# Tuning a nanobody against an SCP2 domain

The target is an SCP2 domain-containing protein from Chloroflexota.

Target sequence: MAVFKDSQQFYDTVGELMQRAKTDPAIGPKIAKSGVIIQFKYTDPEAMTTVNAKAKPTQPGAFVDVVNGPTDLKPDIQMTMQADVAHQFWQGKLNLVEALAKKKIILKGNQLKVLGLLPAVEPLYKKYPELLKEKGMENLISN

Starting nanobody, numbered sequentially along its chain: DVQLQASGGGSVQAGGSLRLSCVASQNIIGTALFGWYRQVPGSQRERVALIFLDDTEYAGSVEGRFTISRDNAKNSIYLQMNNLKPEDSAVYYCRAFRIRSYWGQGTQVTVSS

Predicted starting complex, target first:
């Protein structure tokens, strides 16, 4: 059973987590040092988030720009997964190495650049369930 | 729970070499990201090298001088440090990341002029 009812709910949760991370001084500067554009493509529901650490940020207070939805930015790294896989990942329930090996996540580009960012985003594992509670979606945490 | 044991630090003169070792308490070399980090007093830990399977990455300041490697049979990750410079002096830490991070104890490297 799919966790998210539609793309808007996905953007309001996982997408919003990414928007918050872009201005977080504990996370944003480390992502900015990557120097790449990372695009996440999701299915069931369809969604897309693009993190631009390659150009100077243009959004207020941001260390990197984050675009939820379609964009003409050309990614250096593209990751494709079902939305439910992203939901498990941000709850700290998914080993990315296993997910790649089992094709739950398909990665195009330099995988060590993505894997090297995992320690930087570790604080988000706590923040994502807190975001779900803030939005009245605590029932999704049990998935 | 993963425990990491780092060793191999010591004192050497500039231009010398050291080899650091990091032994994991479980066989996780094929399922984790490993890295070596270093810290001087008053600074944050900085990443020196990463390894995942056969892929490696280095900080620019050590590229060409340091080599990270793995030995799955010994559950170990190594850092071969050649042509050491005084600015390489620091406490060195190994780190494993699967879902969350595990850190080894530090091992001191001191490079004298």
């Amino acid at each position: 059973m799919a966790v998210f009812k539609d793309s808007q709910q996905f953007y309001d949760t996982v997408g919003e987590l990414m928007q918050r991370a872009k201005t977080d001084p504990a996370i944003g500067p480390k992502i900015a040092k990557s120097g790449v554009i990372i695009q996440f493509k999701y299915t069931d529901p369809e969604a897309m988030t693009t993190v631009n650490a390659k150009a100077k940020p243009t959004q207020p207070g941001a260390f990197v720009d984050v675009v939820n939805g379609p964009t003409d930015l050309k990614p250096d790294i593209q990751m494709t997964m079902q939305a439910d896989v992203a939901h498990q990942f941000w709850q700290g329930k998914l080993n990315l190495v296993e997910a790649l090996a089992k094709k739950k996540i398909i990665l195009k580009g330099n995988q060590l650049k993505v894997l090297g960012l995992l320690p930087a985003v570790e604080p988000l594992y706590k923040k994502y369930p807190e975001l779900l509670k803030e939005k009245g979606m605590e029932n999704l945490i049990s998935n | 729970d993963v425990q990491l044991q780092a060793s191999g630090g010591g004192s050497v003169q500039a231009g010398g070499s050291l080899r650091l070792s990091c032994v994991a308490s479980q066989n996780i070399i094929g399922t984790a990201l490993f890295g070596w980090y270093r810290q001087v007093p008053g600074s944050q830990r900085e990443r020196v090298a990463l390894i995942f399977l056969d892929d490696t990455e280095y900080a620019g300041s050590v590229e060409g001088r340091f080599t990270i490697s793995r030995d799955n049979a010994k559950n170990s990750i190594y850092l071969q440090m050649n042509n050491l410079k005084p600015e390489d002096s620091a406490v060195y830490y190994c780190r494993a990341f699967r879902i969350r991070s595990y850190w080894g104890q530090g091992t001191q490297v001191t490079v004298s002029s």

All structures and outcomes here are inferred from computer predictions, not measured.

## 1. Phe52His

The binder's Phe52, in CDR2, rests against the target's Val97, Gln111 and Leu115. Does Phe52His help or harm predicted binding?

It helps, and this design becomes the incumbent. His52 keeps Val97 and Leu115 but leaves Gln111, while the binder's Thr31 gains a backbone hydrogen bond to target Asn95. The smaller ring may let neighbouring loops settle better.

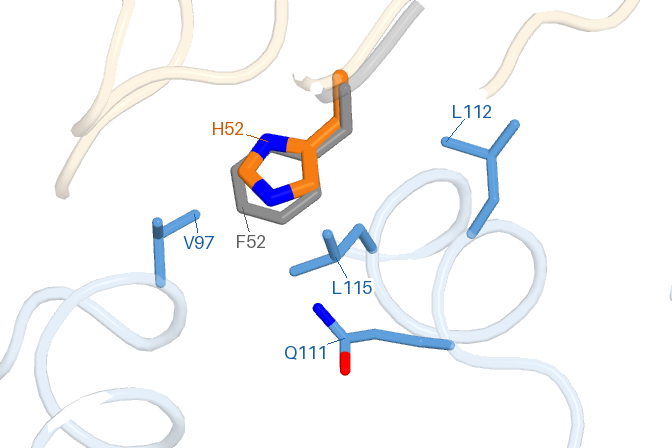
Phe52His beside target Val97, Gln111, Leu112 and Leu115, with the old side chain gray, the new one orange and target residues blue. The close-ups each come from a single predicted structure, whose polar contacts are dashed; the description keeps to bonds found in a majority of the models.

## 2. Leu50Tyr

Leu50, also in CDR2, touches target Leu112. What's the likely effect of Leu50Tyr?

Likely a large loss in binding, with no reliable docking arrangement. Tyrosine may be too bulky this close to the target helix. Leucine stays.

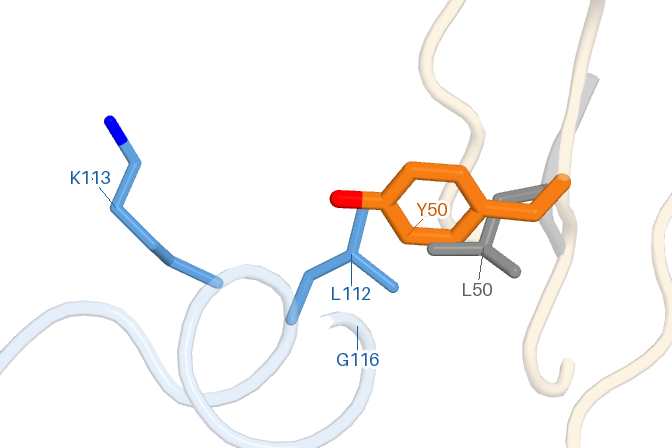
Leu50Tyr near target Leu112, Lys113 and Gly116.

## 3. Phe97Glu

In CDR3, Phe97 lies against target Leu118, Pro119 and Glu122. Before it goes on an order sheet, is Phe97Glu expected to hurt binding?

Yes, badly: no convincing complex emerges, and phenylalanine stays. Glutamate probably suits neither the greasy patch nor the negative charge of Glu122.

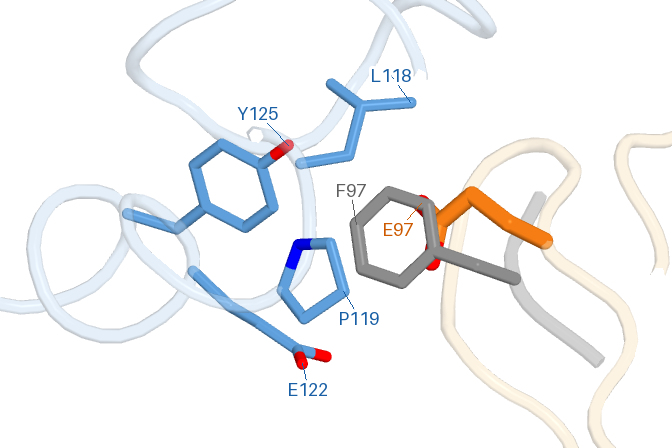
Phe97Glu with target Leu118, Pro119, Glu122 and Tyr125.

## 4. Leu33Val

Leu33, in CDR1, contacts target Leu115. How does Leu33Val affect binding strength?

Predicted strength is essentially unaffected, so the incumbent stands. Valine still reaches Leu115, suggesting that leucine's extra length is dispensable, although the binder's Arg95 loses a salt bridge to target Glu122.

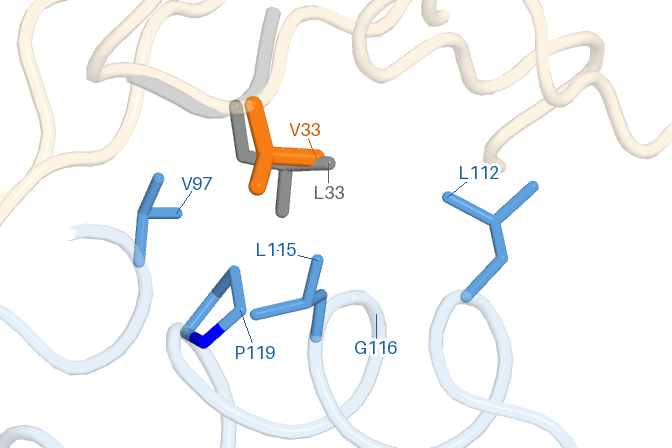
Leu33Val among target Val97, Leu112, Leu115, Gly116 and Pro119.

## 5. Thr31Lys

Thr31, in CDR1, makes a backbone hydrogen bond to target Asn95 and touches Glu98. What does Thr31Lys do to complex formation?

It is predicted to change little, and threonine stays. Lysine only grazes Asn95 and Val97 and forms no salt bridge with Glu98. The hydrogen bond appears expendable here.

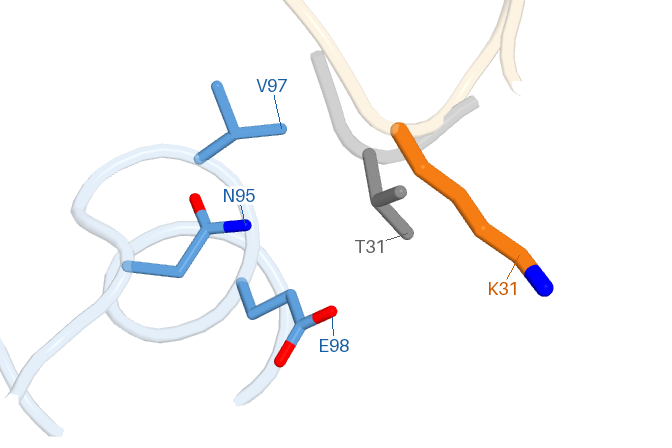
Thr31Lys beside target Asn95, Val97 and Glu98.

## 6. Thr56Met

Thr56, in CDR2, just brushes target Leu112. Does Thr56Met help or harm predicted binding?

Neither, really, so it is not kept. Methionine makes the same faint contact, suggesting that this position is too peripheral to matter much.

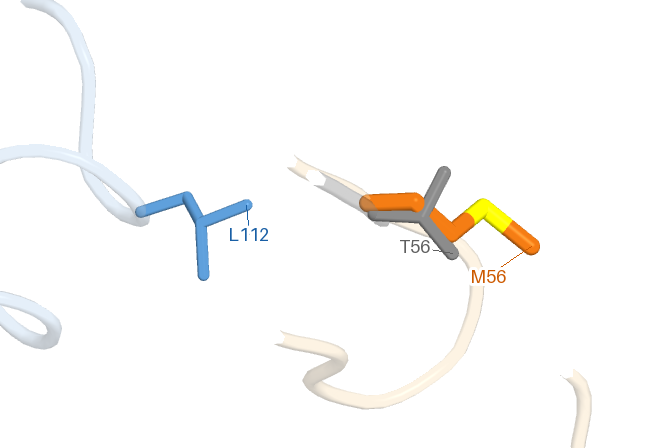
Thr56Met near target Leu112.

## 7. Leu33Ile and Arg98His

Leu33 touches target Leu115, while Arg98 in CDR3 forms a salt bridge with target Glu98. What's the likely effect of combining Leu33Ile and Arg98His?

Likely a loss in binding, and both are dropped. Ile33 adds contact with Val97, while His98 trades the salt bridge for a hydrogen bond to Asn95. Losing the charge pair could matter, but this step cannot separate the replacements.

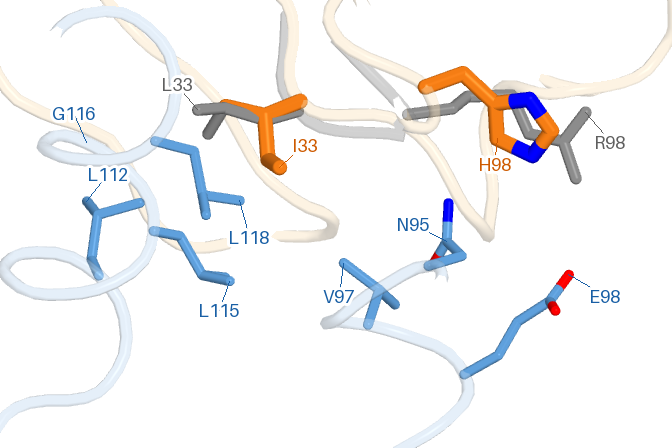
Leu33Ile and Arg98His with target residues including Asn95, Val97, Glu98 and Leu115.

## 8. Asp55Ser

Asp55, in CDR2, sits against target Leu112. Would ordering Asp55Ser mean giving up predicted binding?

No, it's essentially neutral, and the incumbent remains. Serine keeps the contact, so the negative charge seems unnecessary.

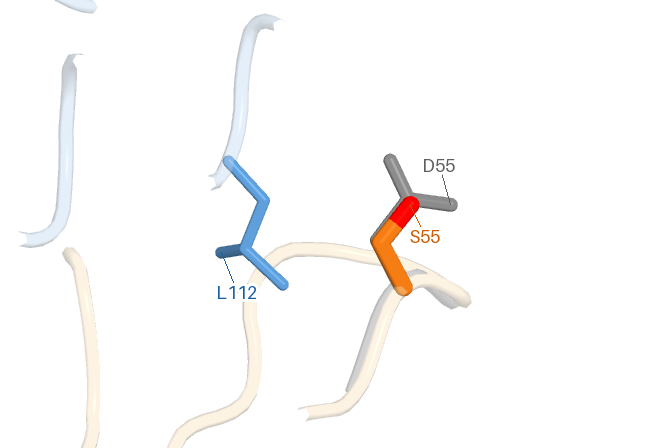
Asp55Ser beside target Leu112.

## 9. Phe97Ala

The binder's Phe97 still covers target Leu118, Pro119 and Glu122. How does Phe97Ala affect binding strength?

Predicted strength falls sharply, with no dependable placement of the binder. Alanine adds no charge, so the likely problem is too little side chain to cover the patch. It is discarded.

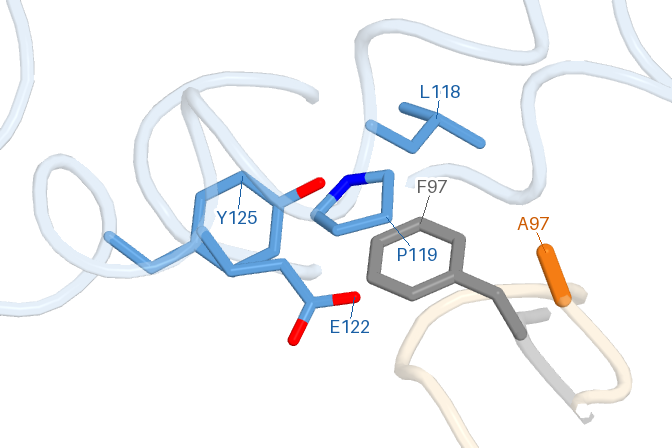
Phe97Ala with target Leu118, Pro119, Glu122 and Tyr125.

## 10. Phe97Ile

The same ring, against target Leu118, Pro119 and Glu122, now gives way to a branched chain. What does Phe97Ile do to complex formation?

Complex formation is predicted to be favoured, making this the incumbent. Ile97 holds Leu118 and Pro119, and the binder's Ile99 reaches target Lys93. The gain comes even though target Glu122 loses its salt bridge to Arg95 and backbone hydrogen bond to Ser101. Position 97 apparently needs hydrophobic bulk, but not a ring.

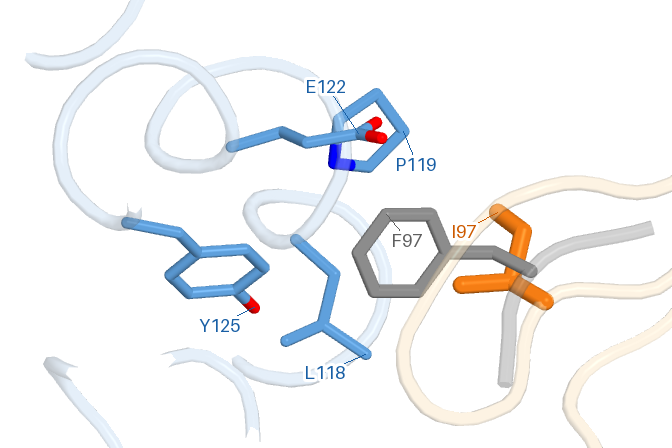
Phe97Ile against target Leu118, Pro119, Glu122 and Tyr125.

## 11. Leu33Ile

Leu33 continues to touch target Leu115. Does Leu33Ile alone help or harm predicted binding?

It harms, and leucine stays. Isoleucine again adds Val97, but the binder's Ile99 loses target Lys93. Since valine was tolerated, branching near the backbone is not a sufficient explanation; isoleucine's particular shape may fit poorly.

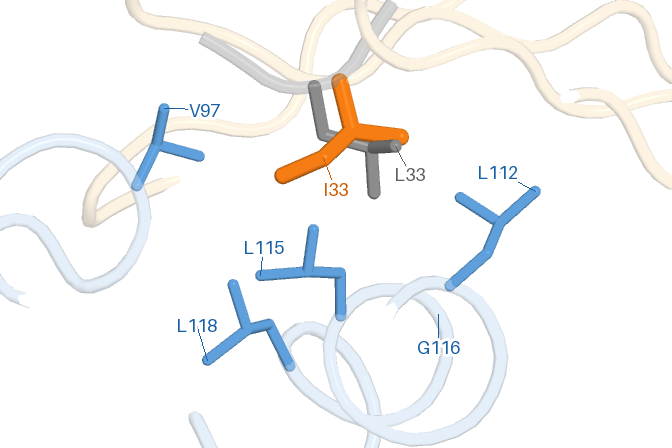
Leu33Ile among target Val97, Leu112, Leu115, Gly116 and Leu118.

## 12. Thr31Phe and Glu57Tyr

Thr31 hydrogen bonds to target Asn95 and touches Glu98, while Glu57 in CDR2 leans on target Leu112. What's the likely effect of Thr31Phe with Glu57Tyr?

Likely a large loss in binding, and neither is kept. The binder finds no credible position. Either ring could crowd the interface, but the blame cannot be assigned.

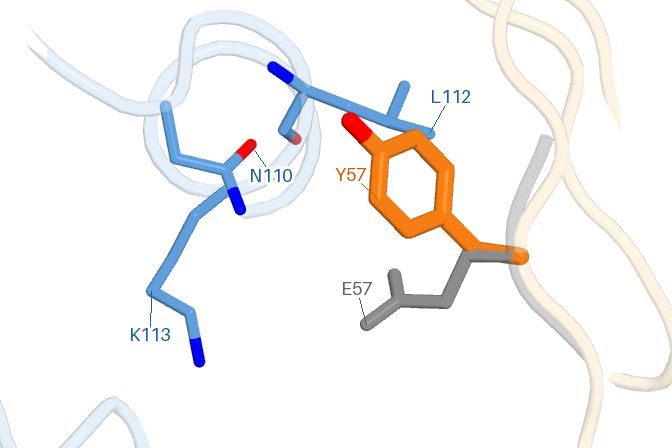
Glu57Tyr, with the variant laid onto the earlier design's pose, near target Asn110, Leu112 and Lys113.

## 13. Leu33Ala and Arg95Met

Leu33 meets target Leu115, and Arg95 in CDR3 meets target Pro119. Before they are ordered, are Leu33Ala and Arg95Met together expected to hurt binding?

No, they are predicted to help, and the pair enters the incumbent. Ala33 only skims Val97 and Leu115, and Met95 only skims Pro119. Elsewhere, the binder's Glu57 forms a salt bridge with target Lys113, Ile97 shifts from Pro119 to Leu115, and Arg98 bonds backbone to backbone with target Leu96. Less bulk may allow better seating, though neither replacement can be credited alone.

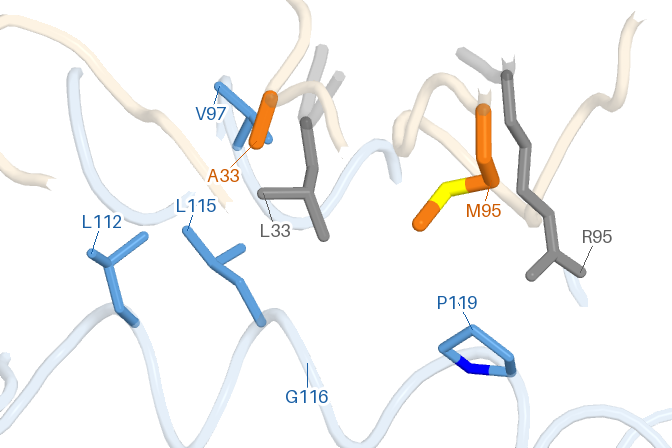
Leu33Ala and Arg95Met facing target Val97, Leu112, Leu115, Gly116 and Pro119.

## 14. Ala32Leu and Leu50Ile

Ala32 in CDR1 lightly touches target Val97, and Leu50 now only brushes target Leu112 and Gly116. How do Ala32Leu and Leu50Ile affect binding strength?

Predicted strength decreases, so both are dropped. Leu32 finds no stable partner, while Ile50 presses more firmly on Leu112 and Gly116. The binder loses its Arg47 hydrogen bond to target Gly116, its Glu57 salt bridge and its Arg98 backbone bond. New contacts, including a hydrogen bond from binder Tyr37 to Gly116, apparently don't compensate. Either replacement could be responsible.

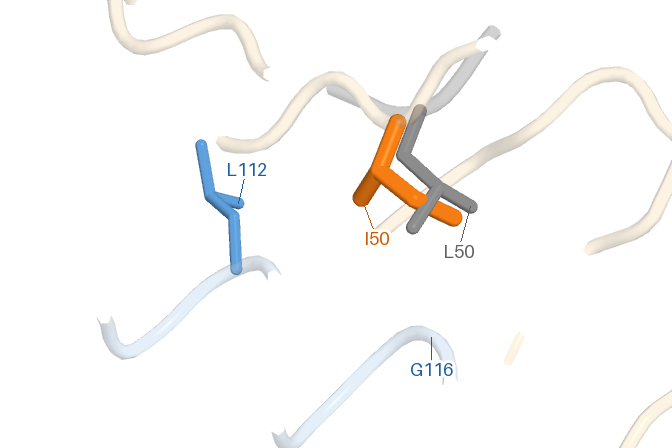
Leu50Ile against target Leu112 and Gly116.

## 15. Arg98Ile

The binder's Arg98 shares a backbone hydrogen bond with target Leu96. What does Arg98Ile do to complex formation?

It is predicted to be strongly disfavoured, and arginine stays. Ile98 loses that bond and only grazes Asn95, Leu96 and Val97. Farther away, the binder's His52 leaves target Leu115 and Arg100 leaves target Tyr125. A side chain can influence backbone geometry, so isoleucine may be displacing CDR3.

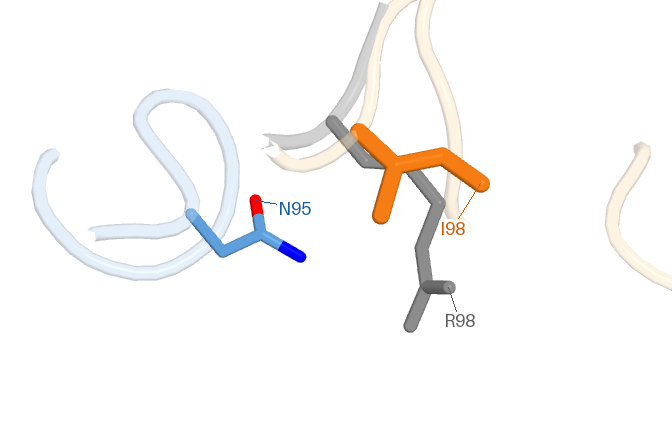
Arg98Ile near target Asn95.

## 16. Thr31Leu

Thr31 retains its backbone hydrogen bond to target Asn95. Does Thr31Leu help or harm predicted binding?

It harms, and threonine stays. Leucine loses the bond and makes only glancing contact with Val97. Lysine lost it too without penalty in an earlier design, so the contacts don't fully explain this; the spot may prefer polar side chains.

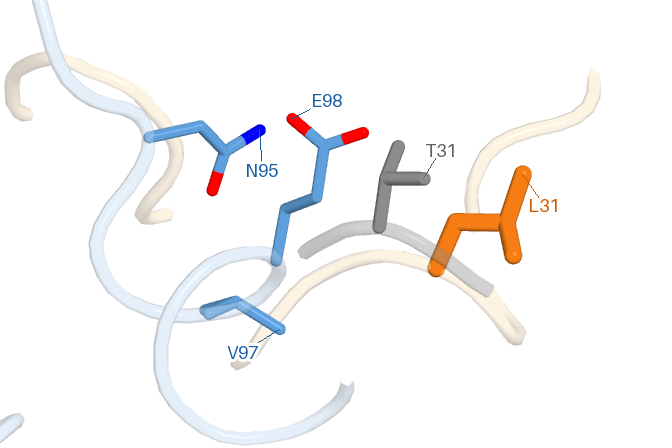
Thr31Leu beside target Asn95, Val97 and Glu98.

## What this target wants

The best design comes from step 13 and carries Leu33Ala, Phe52His, Arg95Met and Phe97Ile. Its modelled interface is confident, and its predicted binding is far better than at the start.

Final sequence: DVQLQASGGGSVQAGGSLRLSCVASQNIIGTAAFGWYRQVPGSQRERVALIHLDDTEYAGSVEGRFTISRDNAKNSIYLQMNNLKPEDSAVYYCMAIRIRSYWGQGTQVTVSS

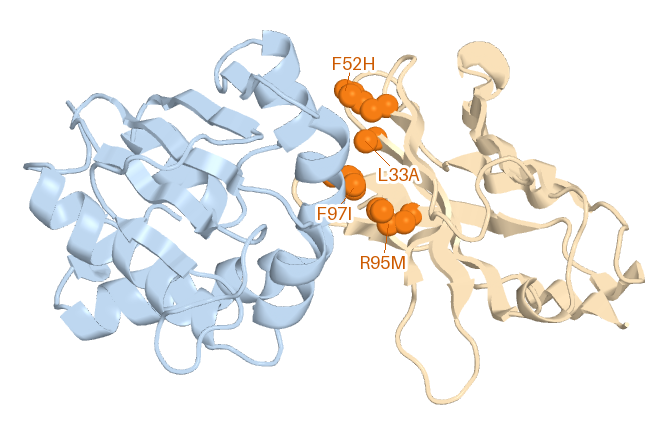
The final complex, with the target pale blue, the binder pale orange and side chains that differ from the start as orange spheres.

The predictions favour moderately sized side chains over the target's helical patch of Leu112, Leu115, Leu118 and Pro119. Binder position 97 needs a substantial hydrophobic group, with isoleucine the best tried, and histidine suits position 52 against Leu115. Alanine at 33 and methionine at 95 are favoured as a pair.

Polar links surround this patch: binder Thr31 to target Asn95, Arg47 to the Gly116 backbone, Glu57 to Lys113, Arg98 to the Leu96 backbone, and Ser101 to Glu122. The binder's Ile99 covers the target loop at Gly92, Leu94 and Asn95, while Arg100 meets Tyr125 and Trp103 meets Pro119. Of these binder residues, Arg98 has the clearest case for keeping, and several were never varied.

Binder positions 55 and 56 appear tolerant. The predictions argue against glutamate or alanine at 97, tyrosine at 50, isoleucine at 33 or 98, and leucine at 31.